# Fitting a minibinder to glucokinase

The starting design is a helical minibinder of 65 residues that rests two helices and a loop against a glucokinase from Acidobacteriota. All structures and binding outcomes here are computed predictions, not measurements.

Target sequence: MIPGNMAEYSIGLDLGGTNLRAAAIDRNGMMLDKISGETEFSAGRDAVLSDIAAAISKMREKHGTTGLAGIGVGVPGFIRMKEGIISGSNNLPFLENVPVRDDLSRRLGTRVILENDANAAALGEKWIGAGRGVDDLVLLTLGTGIGGGIISCGRIVRGCVGMAGEFGHISVVVNGNPCGCGNQGCLEKHASASAVTAMAKLMRLGDGLSSKDVFDLAKTAGETGDKARHIWKVVGEALGMMMAILINTFNFPLYLLSGGMLPAWELFEPHMTRVAKERSFTFRATLTETRIAQATLGNEAGLYGAAYLPWIEQ

Starting design: MKEEVKKELREAIEKQGKEKNLSSSNFYATDKKVAELIRRIYPDLSDEEFEEYMSFAITVMIKMD

A model of the two together, with the target as the first chain:
């Protein structure tokens, strides 16, 4: 065995929902190991940061420090990169304005790279997913909320305070549904899984139906099925408006969709593509150069993206 | 729901259901407007009857889109 010729790897961690996931991934994007754990956000700042550090330390102990290229961490919220501070009104109120990068780096004895979870997912797709070989792309993540990531010239577009790519809060319906951000007509209120649940209630399909429930109902005949299919039409049209905006703004070759609503693709995509063509002269002029497509890494995109950060930063 | 009520409510929804007044894209505003219409035409409905009438009105609106 030749010292110094061992494969190099990085550690990515994805902090989401009520759990966290960490992975060791080699320089070629091959997943060497993955662990899942729970973290109790209500237990406070130090508990969550300790859970993150413990997961990374366990992975590093198992795979060795010598071959480690670095550590990337994907988190909800936007990142003030100069300060290494998380900001934003998501599920991490106790980490608001905390120097998370420096705190984690101190706990781990090595530098940590922070990134937004949607940006990390876009990086993962660029590295080894549907965006491989593409230097200019947008990713939309369709979950409980809607996230977005922008890659331009092979790099994440972060904006001046890490708030680039807040597509979920761009209005796609004039005088549309009210949003908790204070706006009206946000994409998130018309095309997220939460929006699907809300529409199903208002249409009298049922209370608390998941987007999967509404997808299943769309397969039935009669008024129940008609209502469910109409919800997916509304979702598709809202996404189509967003695609028209993005295509006219960026003229990028690739626009990816990911998230838990993708199983309903066949129900909403025809409406999305129709509206995108109707509302974007750029899309109509570039049909052979512009793709709207499904992302391919699923729920692991953020892990891959977090692990990619050490290879492309610094 | 009686067939006479279905006919009456369908006609009322269609009369008011122009795209600019009722829209499935803004469900909150449309739900409120349809509810106000039903309460005005049928002020004495039980909660269960009201929900039945709302559900029917929504199916009419979807077909108009």
């Amino acid at each position: 065995m030749i010292p110094g010729n061992m494969a190099e790897y990085s550690i990515g961690l994805d902090l989401g929902g009520t759990n966290l996931r960490a992975a060791a991934i080699d320089r070629n994007g091959m997943m060497l190991d993955k662990i899942s754990g729970e973290t109790e956000f209500s237990a406070g700042r130090d508990a969550v940061l300790s859970d993150i550090a413990a997961a990374i330390s366990k992975m590093r102990e198992k795979h060795g420090t010598t071959g480690l290229a670095g550590i990337g961490v994907g988190v909800p919220g936007f990142i003030r990169m100069k300060e290494g501070i998380i900001s934003g009104s998501n599920n991490l109120p106790f980490l608001e304005n905390v120097p998370v990068r420096d705190d984690l780096s101190r706990r781990l004895g090595t530098r940590v790279i922070l990134e937004n979870d949607a940006n990390a997912a876009a990086l993962g797709e660029k590295w080894i997913g549907a965006g491989r070989g593409v230097d200019d792309l947008v990713l939309l993540t369709l979950g409980t909320g809607i996230g977005g990531g922008i890659i331009s010239c092979g790099r994440i577009v972060r904006g001046c305070v890490g708030m680039a790519g807040e597509f979920g809060h761009i209005s796609v319906v004039v005088n549309g549904n009210p949003c908790g951000c204070g706006n009206q007509g946000c994409l998130e209120k018309h095309a997220s899984a939460s929006a699907v649940t809300a529409m199903a209630k208002l249409m009298r399909l049922g209370d608390g139906l998941s987007s999967k429930d509404v997808f299943d109902l769309a397969k039935t005949a009669g008024e129940t099925g008609d209502k469910a299919r109409h919800i997916w039409k509304v979702v598709g049209e809202a996404l189509g408006m967003m695609m028209a905006i993005l295509i006219n703004t960026f003229n990028f070759p690739l626009y990816l969709l990911s998230g838990g609503m993708l199983p309903a693709w066949e129900l909403f995509e025809p409406h999305m593509t129709r509206v995108a063509k109707e509302r974007s002269f750029t899309f109509r002029a570039t049909l052979t150069e512009t793709r709207i497509a499904q992302a391919t890494l699923g729920n692991e995109a953020g892990l891959y993206g977090a692990a990619y950060l050490p290879w492309i930063e610094q | 729901m009686k067939e006479e009520v279905k006919k009456e409510l369908r006609e009322a929804i269609e009369k008011q259901g122009k795209e600019k007044n009722l829209s499935s894209s803004n469900f909150y505003a449309t739900d409120k407007k349809v509810a106000e219409l039903i309460r005005r035409i049928y002020p004495d409905l039980s909660d269960e009857e009201f929900e039945e009438y709302m559900s029917f009105a929504i199916t009419v609106m979807i077909k108009m889109d």

Throughout, residues numbered up to 65 are the binder's, and those with three-digit numbers are the target's. The binder's loop at positions 24 to 26 hydrogen-bonds to the target's His230, His190 and Asn175. From helix 2, Phe27 and Tyr28 cover a hydrophobic patch of Pro178, Met199, Leu202 and Met203. Helix 3 runs past Arg204 and Lys227, while Asp31 and Glu51 form salt bridges with Arg204.

## The loop and the hydrophobic patch

Does the N26H mutant hold the target more tightly? Seemingly not; its predicted grip loosens. Asn26 hydrogen-bonds to the backbone of the target's Asn175 and leans on Gly176. Histidine shifts to Val173 and the Val174 backbone, and neighbouring Ser25 loses its bond to His190, suggesting a disturbed loop.

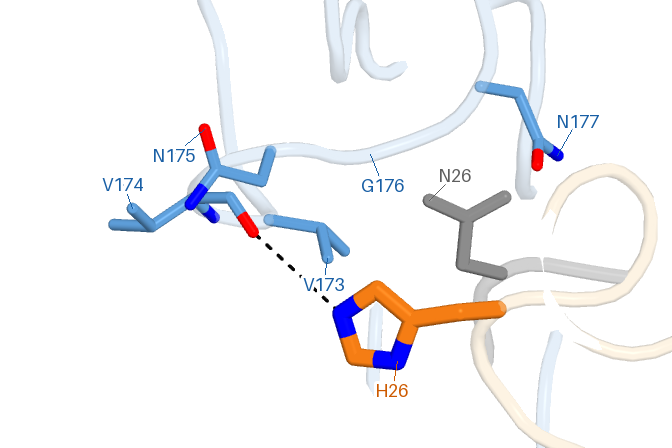
N26H beside Val173, Val174 and Asn175, with the old side chain gray, the new one orange and target residues blue. Here and below, any dashes link polar atoms that lie close in one sampled model; only those that persist from model to model count as bonds in the text.

Does combining F27L, Y28K and Y42D tighten binding? No, predicted binding is far weaker, with no reliable pose. Tyr42 has no steady target contact, but the other two rings cover the hydrophobic patch. Removing both is a plausible cause, though the mutations cannot be separated.

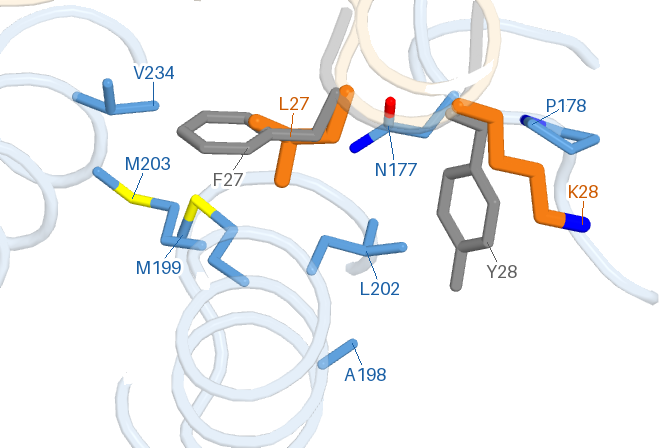
F27L and Y28K laid onto the earlier pose, near the target's Pro178, Leu202 and Met203.

How does M54D change affinity? It probably lowers it sharply, and the prediction no longer settles on a pose. Met54 lies against the target's Arg204. Aspartate offers a complementary charge, but it is short and may sit poorly near the acidic Asp31 and Glu51.

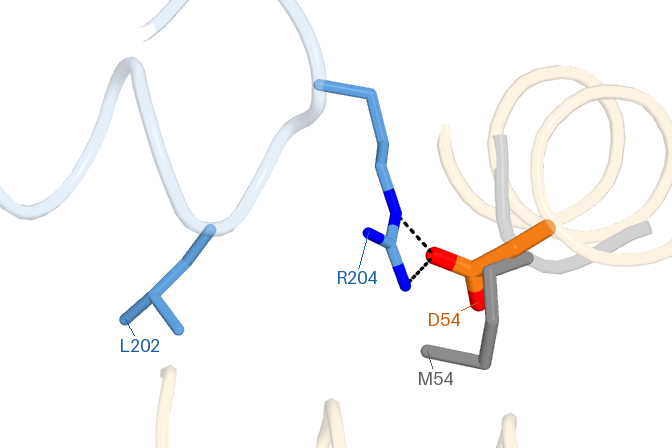
M54D beside the target's Leu202 and Arg204.

Does the mutant with S25D and F27K gain or lose affinity? It is predicted to lose a great deal, and its placement becomes uncertain. Ser25 bonds to His190 through its backbone, while Phe27 sits among nonpolar side chains, where burying a charged lysine would likely be costly.

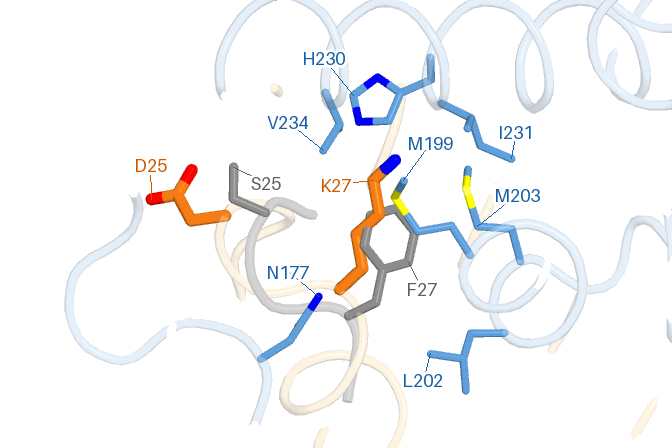
S25D and F27K laid onto the earlier pose, near the target's Met199, Met203 and His230.

Is Y28W with S55T an upgrade? No, it is a predicted downgrade, without a dependable pose. Tyr28 rests on Pro178 and Leu202, and Ser55 hydrogen-bonds to Lys227. Both replacements add bulk, and either might crowd its site.

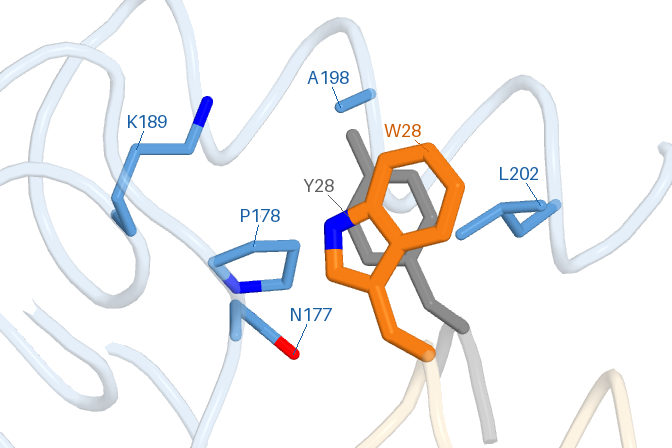
Y28W beside the target's Asn177, Pro178 and Leu202.

Does M54W give a firmer hold? Apparently not; the modelled hold weakens. Tryptophan keeps methionine's contact with Arg204 and adds Leu202, and Thr59 gains a hydrogen bond to Glu223. However, Ser55 comes away from Arg204 and Ile58 from Lys227, as though the large ring nudges helix 3.

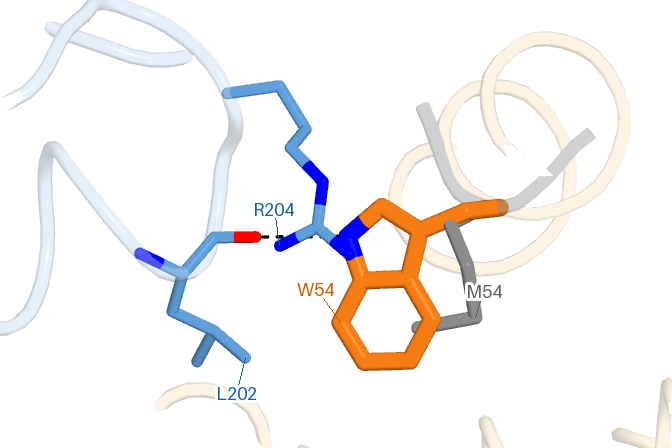
M54W beside the target's Leu202 and Arg204.

Does the mutant with F27I and A29Q bind more tightly than the current lead, still the starting design? Yes, it is predicted to, and both mutations are kept. Isoleucine gives up a backbone bond to Asn177 but retains Met199, Leu202 and Met203 and reaches His230 and Val234. Gln29 bonds to the Asn175 backbone, where alanine had no steady contact. Either change could account for the gain.

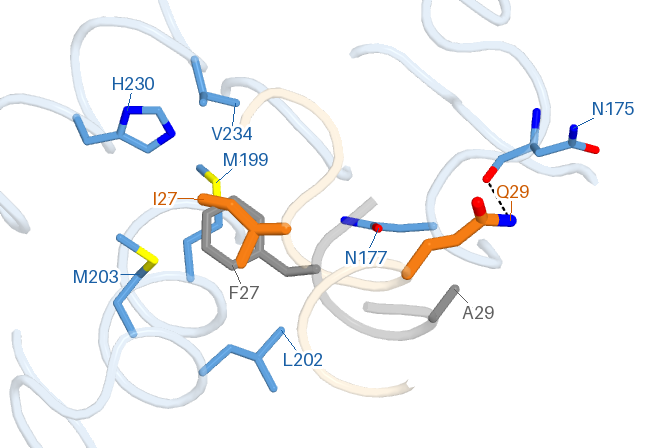
F27I and A29Q with the target's Asn175, Met203 and Val234.

## Between the target's Asn175 loop and His230 helix

How do S24T and Q29N together change affinity? They are expected to lower it. Thr24 still hydrogen-bonds to His230, but Asn29, a carbon shorter than glutamine, loses the bond to Asn175, and Ile27 slips off Val234. The shorter reach may be the problem.

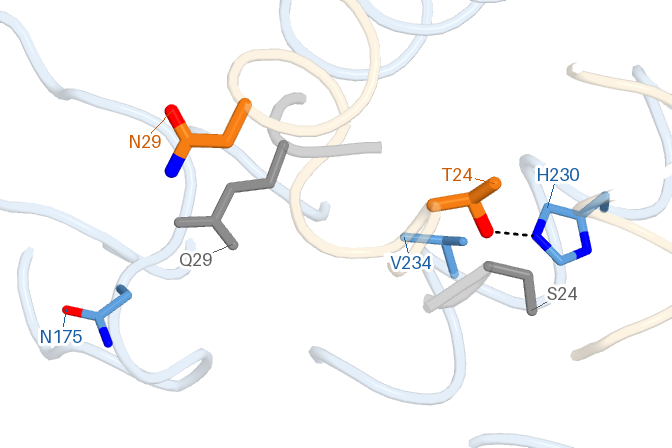
S24T and Q29N with the target's Asn175, His230 and Val234.

Does pairing S25Y with I58V gain or lose affinity? It gains predicted affinity and becomes the current lead. Tyrosine preserves the hydrogen bond that Ser25 now makes to Glu237 and lays its ring against Val173, Val234 and Glu237. The smaller Val58 keeps Met203 and Lys227 but leaves Arg204. The ring's added packing may help, though neither mutation is tested alone.

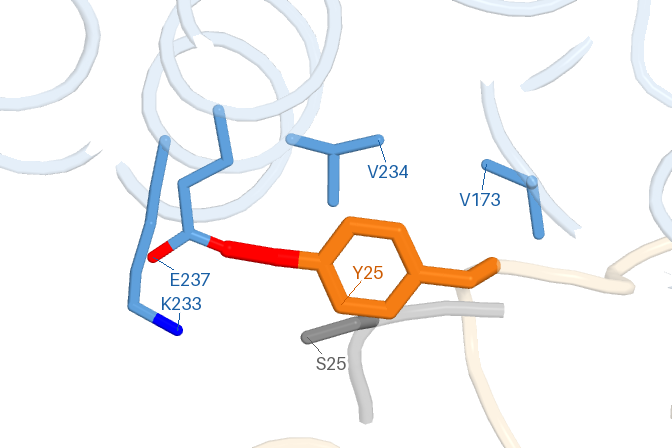
S25Y beside the target's Val173, Val234 and Glu237.

Is N26Y with S55Q a step up? No, it is a large predicted step down, leaving no trustworthy pose. Asn26 and Ser55 hydrogen-bond to Asn175 and Lys227 respectively, and larger side chains may not fit those close approaches.

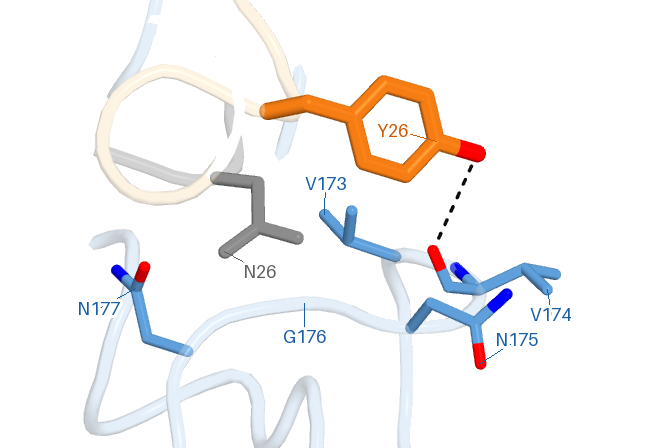
N26Y beside the target's loop from Val173 to Asn177.

Does the mutant with L22F, Y28A and K33E grip more tightly? Seemingly not; its computed grip loosens. Positions 22 and 33 have no steady target contact before or after. Alanine only grazes Asn177 and Leu202 and misses Pro178, so the loss of tyrosine's packing is the likeliest explanation.

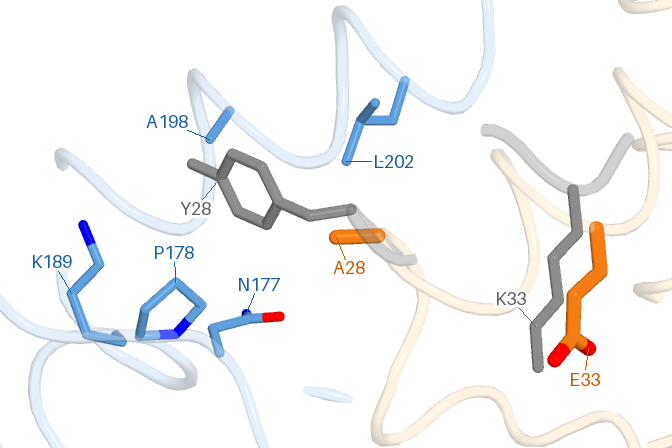
Y28A and K33E, with the target's Asn177, Pro178 and Leu202.

Does S24T alone bind more tightly than the current lead? Yes, predicted binding tightens, and the mutation stays. Threonine keeps serine's hydrogen bond to His230 and also presses against that residue, presumably through its extra methyl group. Ile27 picks up Met203 and Tyr28 bonds to Lys189, although Tyr25 and Asp65 give up some contact. This points to Q29N as the liability in the earlier pair.

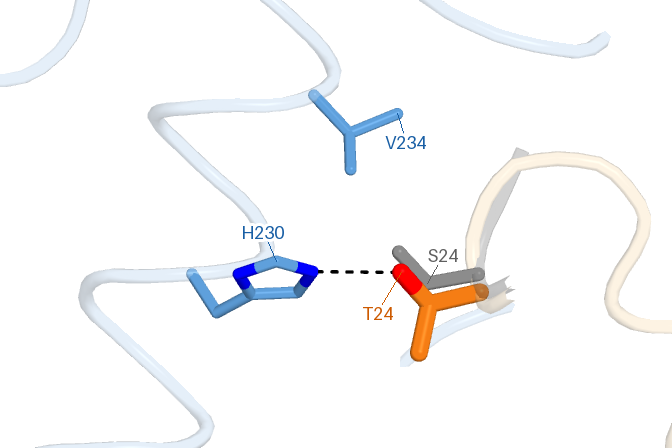
S24T beside the target's His230 and Val234.

What does N26Y do to affinity by itself? The prediction is that it lowers it. Tyrosine lies against Val173, Asn175 and Gly176 but forfeits asparagine's hydrogen bond to the Asn175 backbone. As with histidine, new contacts appear not to repay that loss.

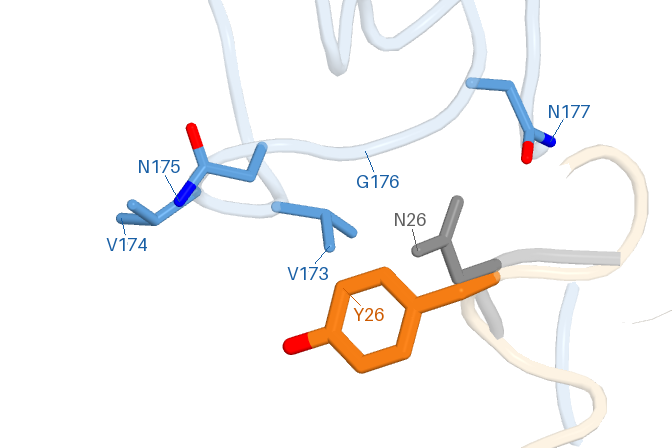
N26Y with the target's Val173, Asn175 and Gly176.

## The binder's tail and supporting helices

Does combining G17A, E36K and D65E gain or lose affinity? It gains computed affinity, and all three carry forward. Asp65 only brushes His230 and Lys233, whereas the longer glutamate hydrogen-bonds to His230. Positions 17 and 36 make no steady target contact, but alanine may stabilize helix 1 better than glycine, so the credit remains open.

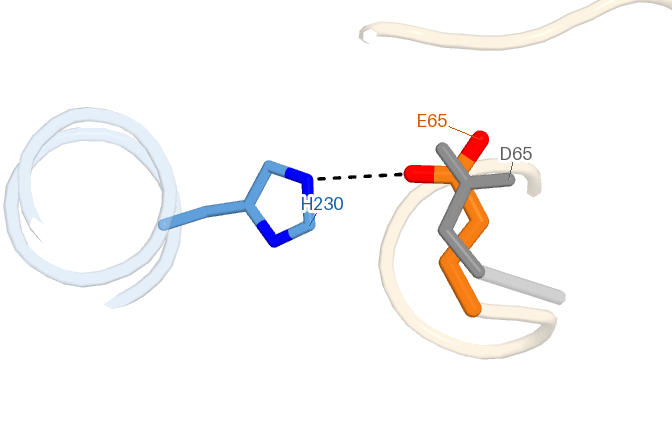
D65E beside the target's His230.

Are I13L, Y42F and Y53H together an upgrade? No, they are a predicted sideways move, and the current lead stands. None of these positions steadily touches the target before or after mutation.

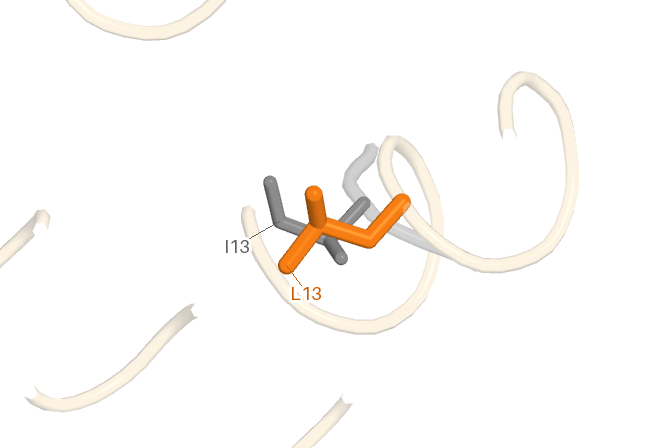
I13L, with no target residue close enough to draw.

## Around the target's Lys189 and Val234

Does the mutant with Q16E and Y28E hold on more tightly? Seemingly not; its predicted grip stays similar, and it is not adopted. Position 16 remains off the interface. Glu28 preserves tyrosine's contacts with Asn177, Pro178 and Leu202 and replaces the Lys189 hydrogen bond with a salt bridge. An aromatic ring therefore seems optional here.

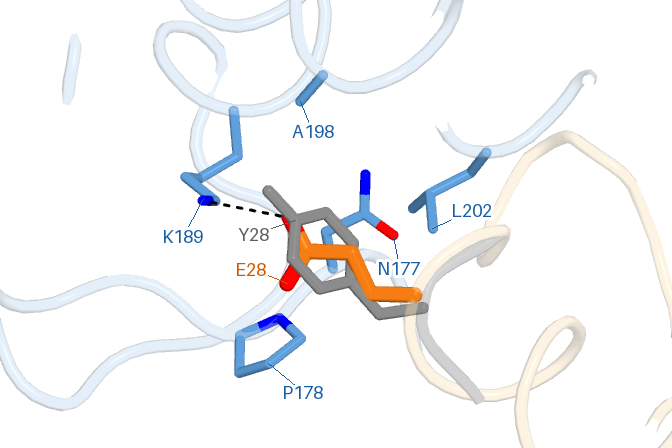
Y28E beside the target's Pro178, Lys189 and Leu202.

Do Y25L and I62N together tighten binding? No, modelled binding is far weaker, with no convincing pose. Leucine lacks the hydroxyl that tyrosine can offer Glu237, while asparagine puts a polar group where Ile62 meets Met203, Lys227 and His230. Either loss could be responsible.

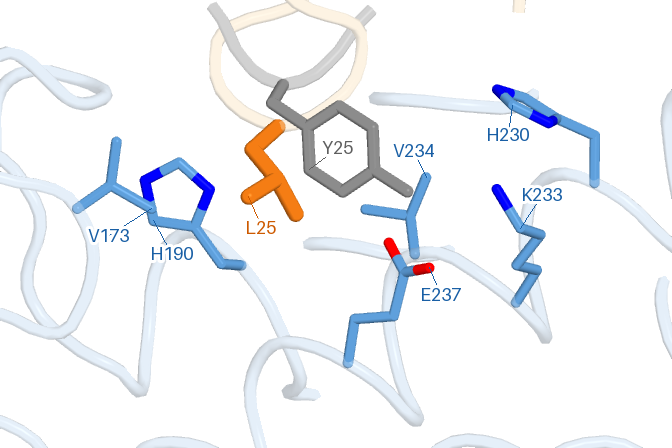
Y25L beside the target's His190, Val234 and Glu237.

## The whole interface

The best design carries G17A, S24T, S25Y, F27I, A29Q, E36K, I58V and D65E. It is predicted to bind far better than the start, with a confidently modelled interface.

Final design: MKEEVKKELREAIEKQAKEKNLSTYNIYQTDKKVAKLIRRIYPDLSDEEFEEYMSFAVTVMIKME

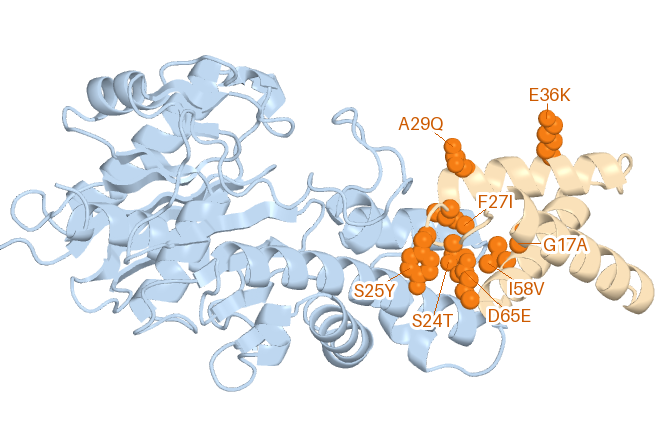
The final complex, with the target pale blue, the binder pale orange and side chains that differ from the start as orange spheres.

The predictions favor a nonpolar centre, with the binder's Ile27, Val58 and Ile62 gathered around the target's Met203, and Met54 against Arg204. Position 28 seems to need a side chain that covers Pro178 and Leu202 and can pair with Lys189, as tyrosine and glutamate do.

Around that centre, they favor polar groups with suitable reach: Thr24 and Glu65 for His230, Tyr25 for Glu237, a small Ser55 for Lys227, and acidic Asp31 and Glu51 for Arg204. Asn26 and Gln29 look worth keeping, although their bonds to Asn175 are not steady features of the final model.

The predictions argue against rings at 26, aspartate or tryptophan at 54, and probably alanine at 28. Lysine at 27 or 28, extra bulk at 55 and a polar residue at 62 also look risky, though each appears only alongside other mutations.